The starting design was a 68-residue minibinder that laid its second and third helices against the target, a peptidase A2 domain-containing protein, possibly represented here by a single domain.

Target sequence: MKIEYRDGLLFTEITIHYNGQKKVINNVVIDTGASHTLISQDEVDDIGIRVGLEDDIITSYGIGGKEHAFTKTIEGIQVGEYILRDTPIDFTSFRFHNINGLLGLDILIKGKFNVDLEHFELLR

Starting design: DIEGIAYEIYRMIALNKPPKEIYRVLKDVFFEALSQTDDEDERESIIALIKFFSLAIKFLLEEKAARQ

In silico complex, binder last:
Amino acid sequence: MKIEYRDGLLFTEITIHYNGQKKVINNVVIDTGASHTLISQDEVDDIGIRVGLEDDIITSYGIGGKEHAFTKTIEGIQVGEYILRDTPIDFTSFRFHNINGLLGLDILIKGKFNVDLEHFELLR
Amino acid sequence: DIEGIAYEIYRMIALNKPPKEIYRVLKDVFFEALSQTDDEDERESIIALIKFFSLAIKFLLEEKAARQ
């Protein structure tokens, strides 16, 4: 699976599975400093991922200041051929132009991914 | 400000905006308000409003789908 190195960041794509639907999300940054994967709410509300009554709304303090997210268990998160099913993902209200999410250690470790910075590839 | 948010919701309904557009506008308004408050009572009120309107939008979208 390819990595695009630009603006000092490693970009890739992921696919979210929810309500029997799929959404490909581009411009996701690979972030080994993030313990949890974060996805922009604006990328997923069209497939029905919205704040629910039972969702926790959390506040975290990041580089850009105070950030809010809700956590929802989704049917699947797919990175290349790897699919992790029935997993909680944080959906953040925070927006930067051209960044739609952070792929964190929760997925990178579970999927046993290697980040190849010589060839810019995300491998298993 | 809850009263300002309520008026914005009323205005969008009066203008017959699609439910998905209403959700996106409300989400941004509520999360911005949540970022600007340090008061726990106001925080809980904003969270309750986010959840209430998200549920209402879900029902509107489901009702439209069922009528098709």
């Amino acid at each position: 699976m390819k990595i695009e190195y630009r603006d000092g960041l490693l970009f890739t794509e992921i696919t979210i599975h929810y309500n029997g639907q799929k959404k490909v999300i581009n411009n996701v940054v690979i972030d080994t400093g993030a313990s949890h994967t974060l996805i922009s709410q604006d990328e997923v509300d069209d497939i029905g991922i919205r704040v629910g009554l039972e969702d926790d709304i959390i506040t975290s303090y990041g580089i850009g200041g105070k950030e809010h997210a809700f956590t929802k268990t989704i049917e699947g998160i797919q990175v290349g051929e790897y699919i992790l099913r029935d997993t909680p993902i944080d959906f953040t209200s925070f927006r930067f132009h051209n960044i739609n999410g952070l792929l964190g250690l929760d997925i990178l470790i579970k999927g046993k991914f290697n980040v190849d910075l010589e060839h810019f590839e995300l491998l298993r | 400000d809850i009263e300002g948010i309520a008026y914005e919701i009323y205005r969008m309904i009066a203008l017959n905006k699609p439910p998905k557009e209403i959700y996106r506008v409300l989400k941004d308004v509520f999360f911005e308000a949540l970022s600007q408050t340090d008061d726990e009572d106001e925080r809980e009120s904003i969270i309750a409003l986010i959840k209430f309107f998200s549920l209402a939008i879900k029902f509107l979208l489901e009702e439209k789908a069922a009528r098709q």

Binder helix 2 ran from a polar patch of the target (Q41, D42, D45 and R50) to the strand carrying H68. The following loop met target K66, and helix 3 returned past target T59, I57, L53 and V51. All structures and binding effects described here are computed predictions, not measurements. Each round altered the incumbent, the best design up to that point.

## Round 1: S54H

S54H, in helix 3, ranked far lower than the start. The serine had hydrogen-bonded to the backbone of target V51, and the variant could not be placed reliably. An imidazole may be too bulky so close to the target's main chain.

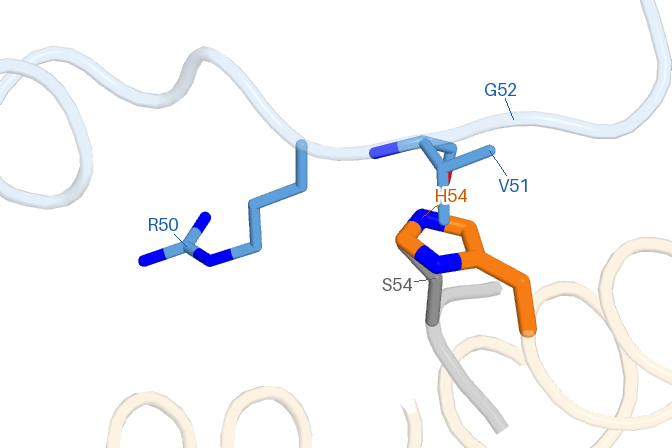
S54H near target R50, V51 and G52, with the old side chain gray, the new one orange and target residues blue. In every panel, a dashed line is a polar contact in that particular model; the discussion ignores those that don't recur across predictions.

## Round 2: R24K/K27D/F31A/S35N

R24K/K27D/F31A/S35N, all in helix 2, was predicted to diminish binding sharply. Binder R24 and K27 had formed salt bridges with target D45 and D42, respectively. Binder F31 had rested against target Q41, V51, H68 and S93, and S35 had hydrogen-bonded to that histidine. No dependable pose emerged. Charge reversal and loss of the ring were both plausible causes.

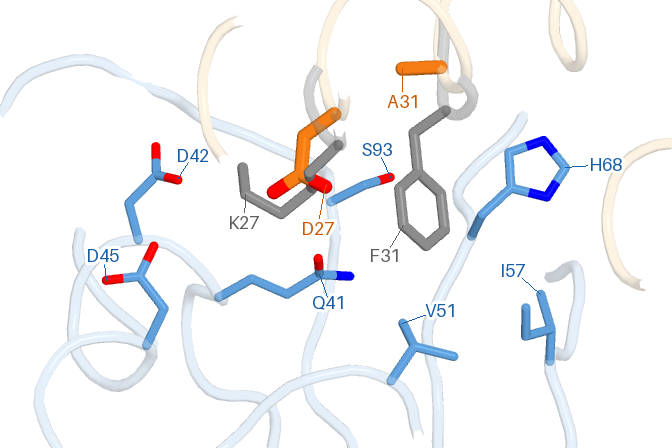
F31A and K27D, overlaid on the earlier pose, near target Q41, D42, V51 and H68.

## Round 3: D28E/F31L/L34V/R43F

D28E/F31L/L34V/R43F also ranked far lower. It lengthened the acid paired with target R95, shrank the side chains covering target H68, and removed the arginine that hydrogen-bonded to target T59 and the I57 backbone. Phenylalanine cannot make those bonds, but with the binding mode unresolved, no single substitution could be blamed.

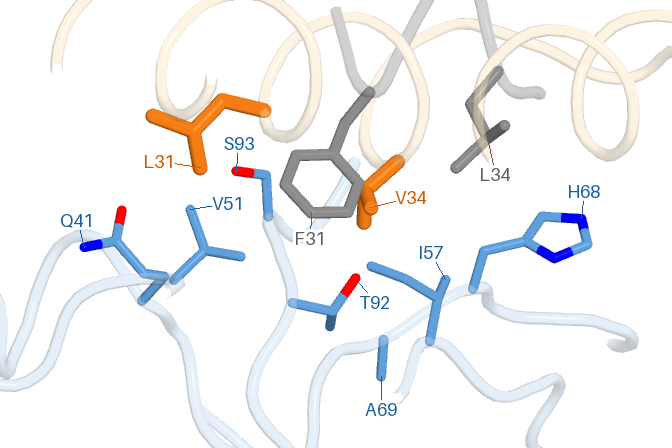
F31L and L34V near target Q41, V51, H68 and S93.

## Round 4: I47E

Substituting I47E in helix 3 was predicted to diminish binding greatly. The isoleucine had lain against target I57. The variant's placement was uncertain, but a carboxylate would probably pay heavily for shedding water at this hydrophobic contact.

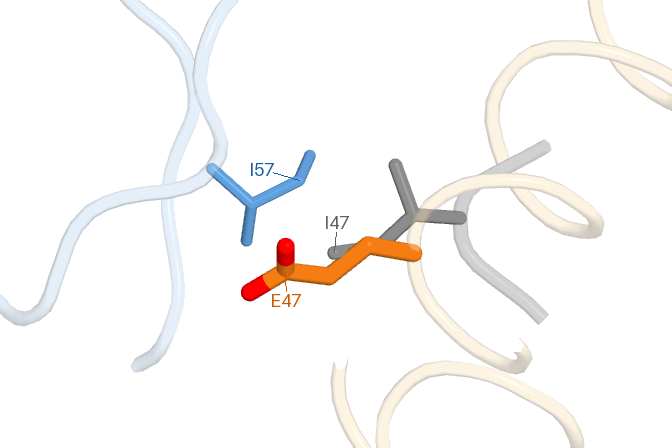
I47E beside target I57.

## Round 5: K27D

On its own, K27D ranked far lower, leaving the start as incumbent. The lysine had leaned on target Q41 and paired with D42. Aspartate gave no convincing complex, plausibly because it turned that attraction into repulsion.

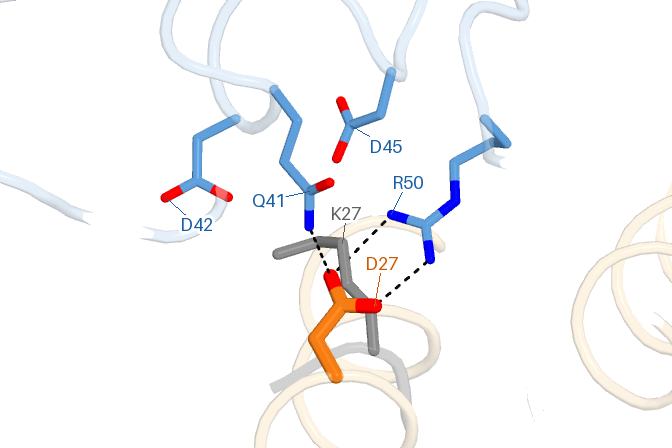
K27D near target Q41, D42, D45 and R50.

## Round 6: K27Y

K27Y was predicted to boost binding and became the incumbent. Tyrosine gave up the salt bridge but kept touching target Q41, reached V51 and F70, and hydrogen-bonded to the V51 backbone. The pose shifted: binder K20 left the like-charged target R50 for D42 and D45, while binder Y23 and R24 lost contacts with D45. Both the new packing and the repositioning may have helped.

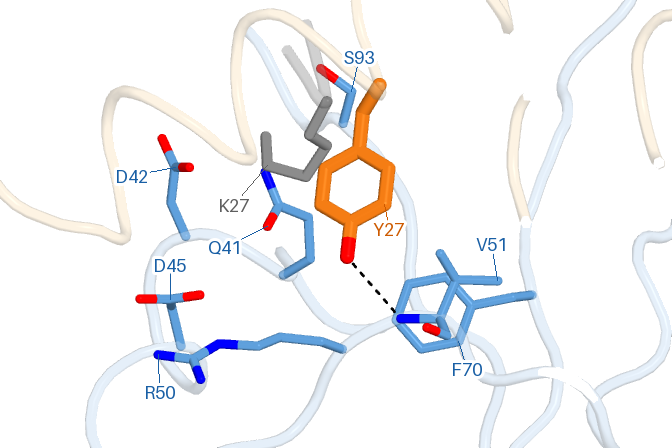
K27Y among target Q41, D42, V51 and F70.

## Round 7: L34K/R43K/I47L/K51G

L34K/R43K/I47L/K51G ranked far lower than the new incumbent. Binder L34 and I47 had covered target H68 and I57, respectively, R43 had bonded to the I57 strand, and K51 had bonded to the backbone of target L53 and D55. No trustworthy pose remained. Removing the K51 side chain or charging position 34 could each have been costly.

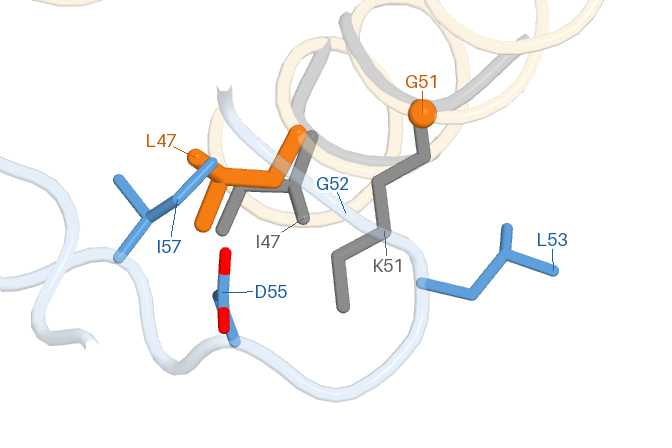
K51G and I47L, overlaid on the earlier pose, near target G52, L53, D55 and I57.

## Round 8: K20E/R24K/F31A/S35N

The combination K20E/R24K/F31A/S35N was predicted to diminish binding severely. It put an acid where binder K20 had touched target D42 and D45, and removed the ring lying on target H68 and A69. It also altered the R24 salt-bridge partner of target D42 and the serine bonded to H68. Repulsion and lost packing were reasonable suspects, though the variant could not be positioned with confidence.

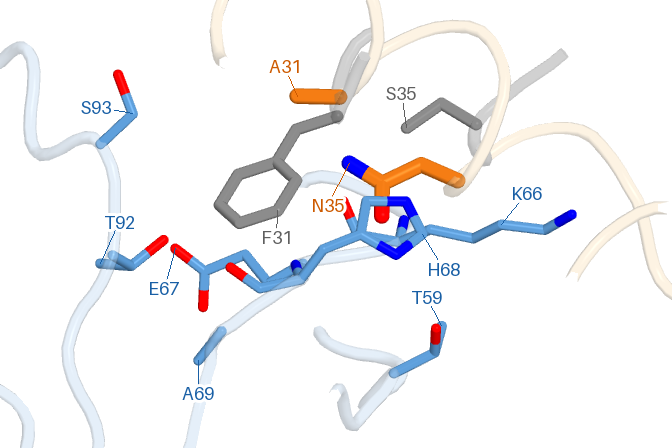
F31A and S35N, overlaid on the earlier pose, near target K66, H68 and A69.

## Round 9: Y27V

Y27V ranked higher and was carried forward. Valine kept only the contact with target Q41. Binder Y23 and L26 now reached target V51, and Y23 gained a backbone hydrogen bond to Q41, while binder I50 lost its packing and S54 its hydrogen bond with V51. The smaller side chain perhaps let its neighbours on helix 2 settle closer.

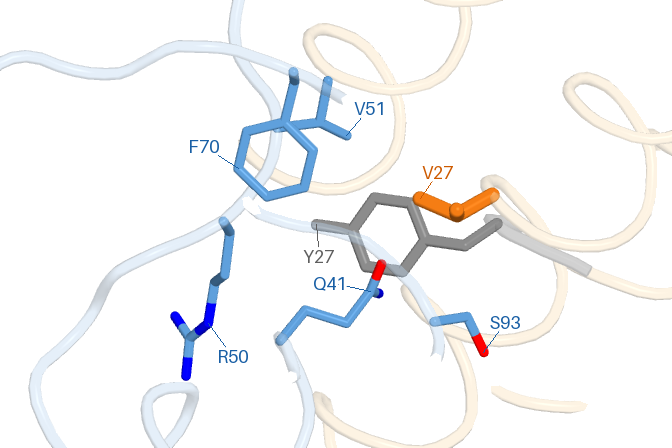
Y27V near target Q41, V51 and F70.

## Round 10: F31I

With F31I, the design ranked far lower. Isoleucine still touched target H68 but no longer reached A69. Elsewhere, binder K20 lost its backbone hydrogen bond to target D45, L26 left target V51, and D28 lost its salt bridge to target R95. Hydrophobicity alone seemed insufficient, and the flat ring may have helped seat the whole helix.

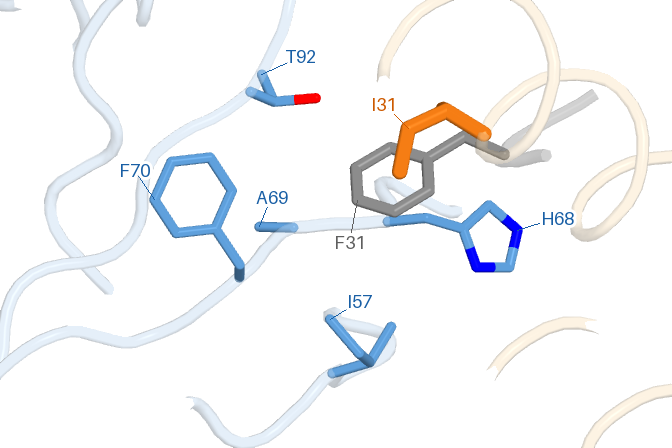
F31I beside target H68, A69 and F70.

## Round 11: I50Y

I50Y, in helix 3, was predicted to diminish binding steeply. The isoleucine had only grazed target V51 and I57, and the variant had no reliable placement. The larger ring may have been hard to accommodate in this particular sequence.

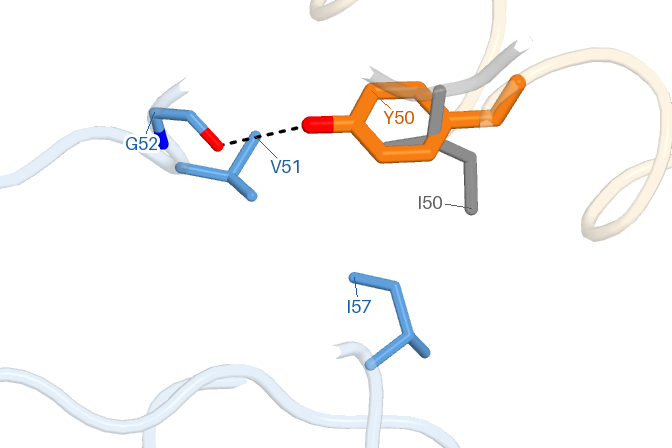
I50Y near target V51, G52 and I57.

## Round 12: K20S/V27T/I50Y/K58G

K20S/V27T/I50Y/K58G ranked higher, and all four substitutions entered the incumbent. Binder S20 kept the packing and backbone hydrogen bond with target D45 but left D42. The T27 hydroxyl offered a polar partner to target Q41, forming a hydrogen bond, and Y50 lay against target V51 and I57. Binder position 58 made no persistent contact before or after.

Binder F31 also gained a backbone hydrogen bond to target H68, while Y23, L26 and S54 stopped packing against target V51. The tyrosine that had fared so poorly alone was thus accommodated, although the contacts did not reveal which companion allowed it.

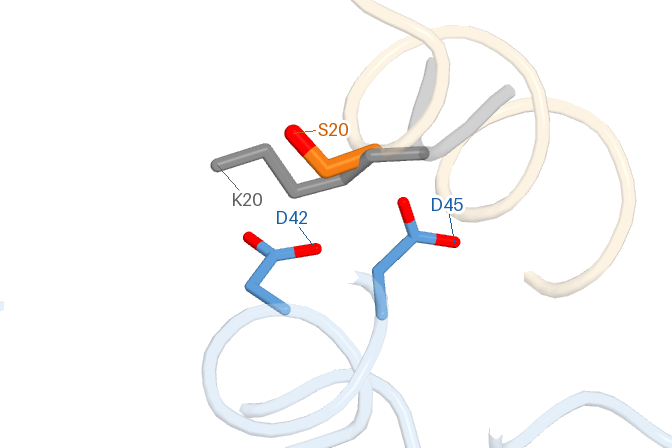
K20S beside target D42 and D45.

## Round 13: S20E/R24K/T27D/S54Y

S20E/R24K/T27D/S54Y was predicted to diminish binding drastically. Binder S20, R24 and T27 had engaged target D45, D42 and Q41, respectively, and S54 had again been bonded to the target V51 backbone. No credible pose was found. Acids facing an acidic patch and bulk at position 54 both echoed earlier losses, but their effects could not be separated.

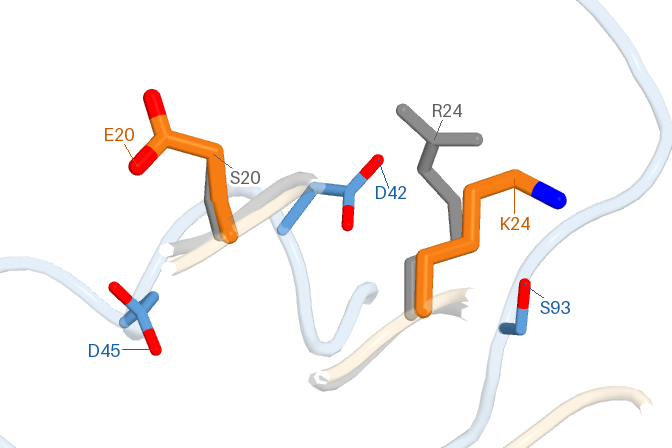
R24K and S20E, overlaid on the earlier pose, near target D42, D45 and S93.

## Round 14: F31K

F31K ranked far lower. Phenylalanine had covered target H68 and A69, whereas lysine left the binding mode uncertain. A flexible, charged chain was presumably a poor replacement for the broad face of the ring.

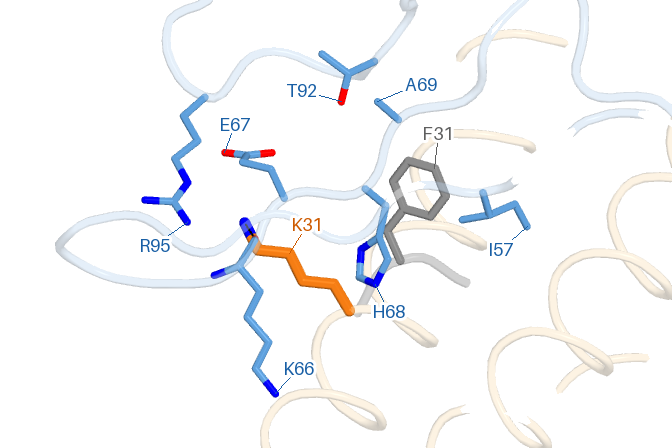
F31K near target E67, H68 and A69.

## Round 15: T27R

T27R left the ranking essentially unchanged, so threonine stayed. Arginine kept a hydrogen bond to target Q41, added one to S93 and formed a salt bridge with D42. However, binder R24 lost its hold on D42, and S20 lost its backbone hydrogen bond to target D45. The gains and losses apparently cancelled.

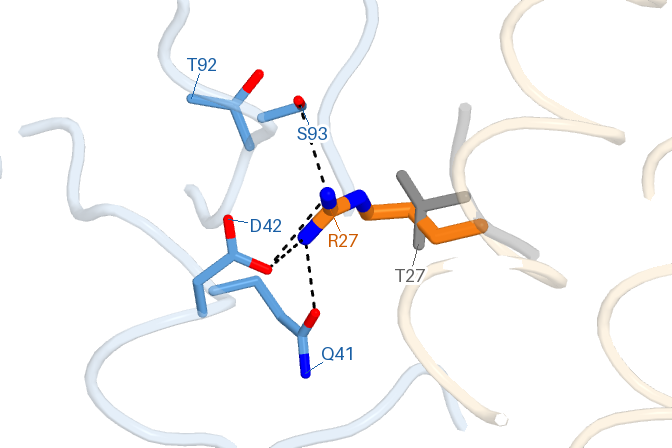
T27R among target Q41, D42, T92 and S93.

## Round 16: L34G

L34G was predicted to diminish binding greatly. The leucine had rested on target H68, and without it no well-defined complex appeared. Glycine removes that packing surface and may also have loosened helix 2.

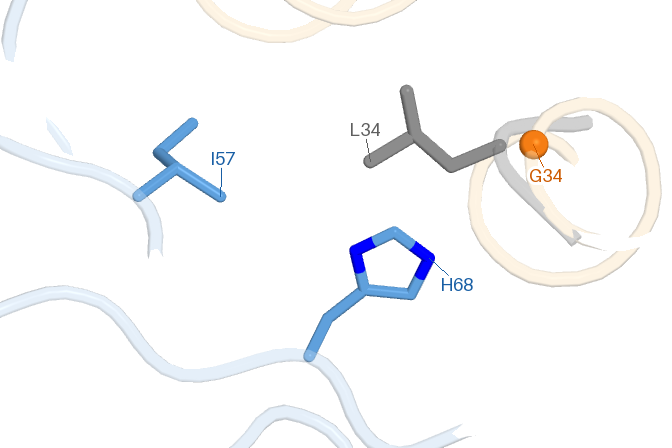
L34G near target I57 and H68.

## What the predictions favor

The best design came from round 12. It carried K20S/K27T/I50Y/K58G relative to the start, ranked far higher than that design and had a confidently predicted interface.

Final design: DIEGIAYEIYRMIALNKPPSEIYRVLTDVFFEALSQTDDEDERESIIALYKFFSLAIGFLLEEKAARQ

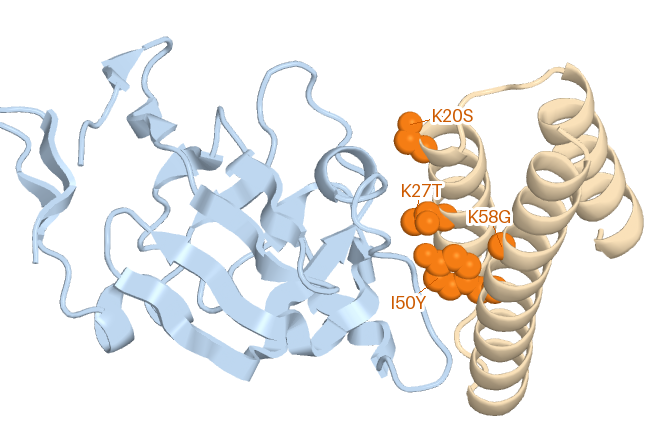
The final complex, with the target pale blue, the binder pale orange and side chains that differ from the start as orange spheres.

The predictions favor a hydrophobic centre, with binder F31 and L34 over target H68, I47 on target I57, and Y50 across target V51 and I57. That tyrosine was favored only alongside its companion substitutions. Around this centre, binder R43, K51 and a small S54 supplied hydrogen bonds to the target backbone, S35 bonded to target H68, and D38 paired with target K66. Of those five, only position 54 was tested alone.

At the polar patch, the favored arrangement has binder S20 against target D45, R24 paired with target D42, and position 27 meeting target Q41. Position 27 was permissive: valine outranked tyrosine, which outranked lysine, and threonine and arginine later did about equally well. The predictions argue against an acid at binder position 27 or 47, a bulky ring at 54, glycine at 34, and giving up the aromatic ring at 31.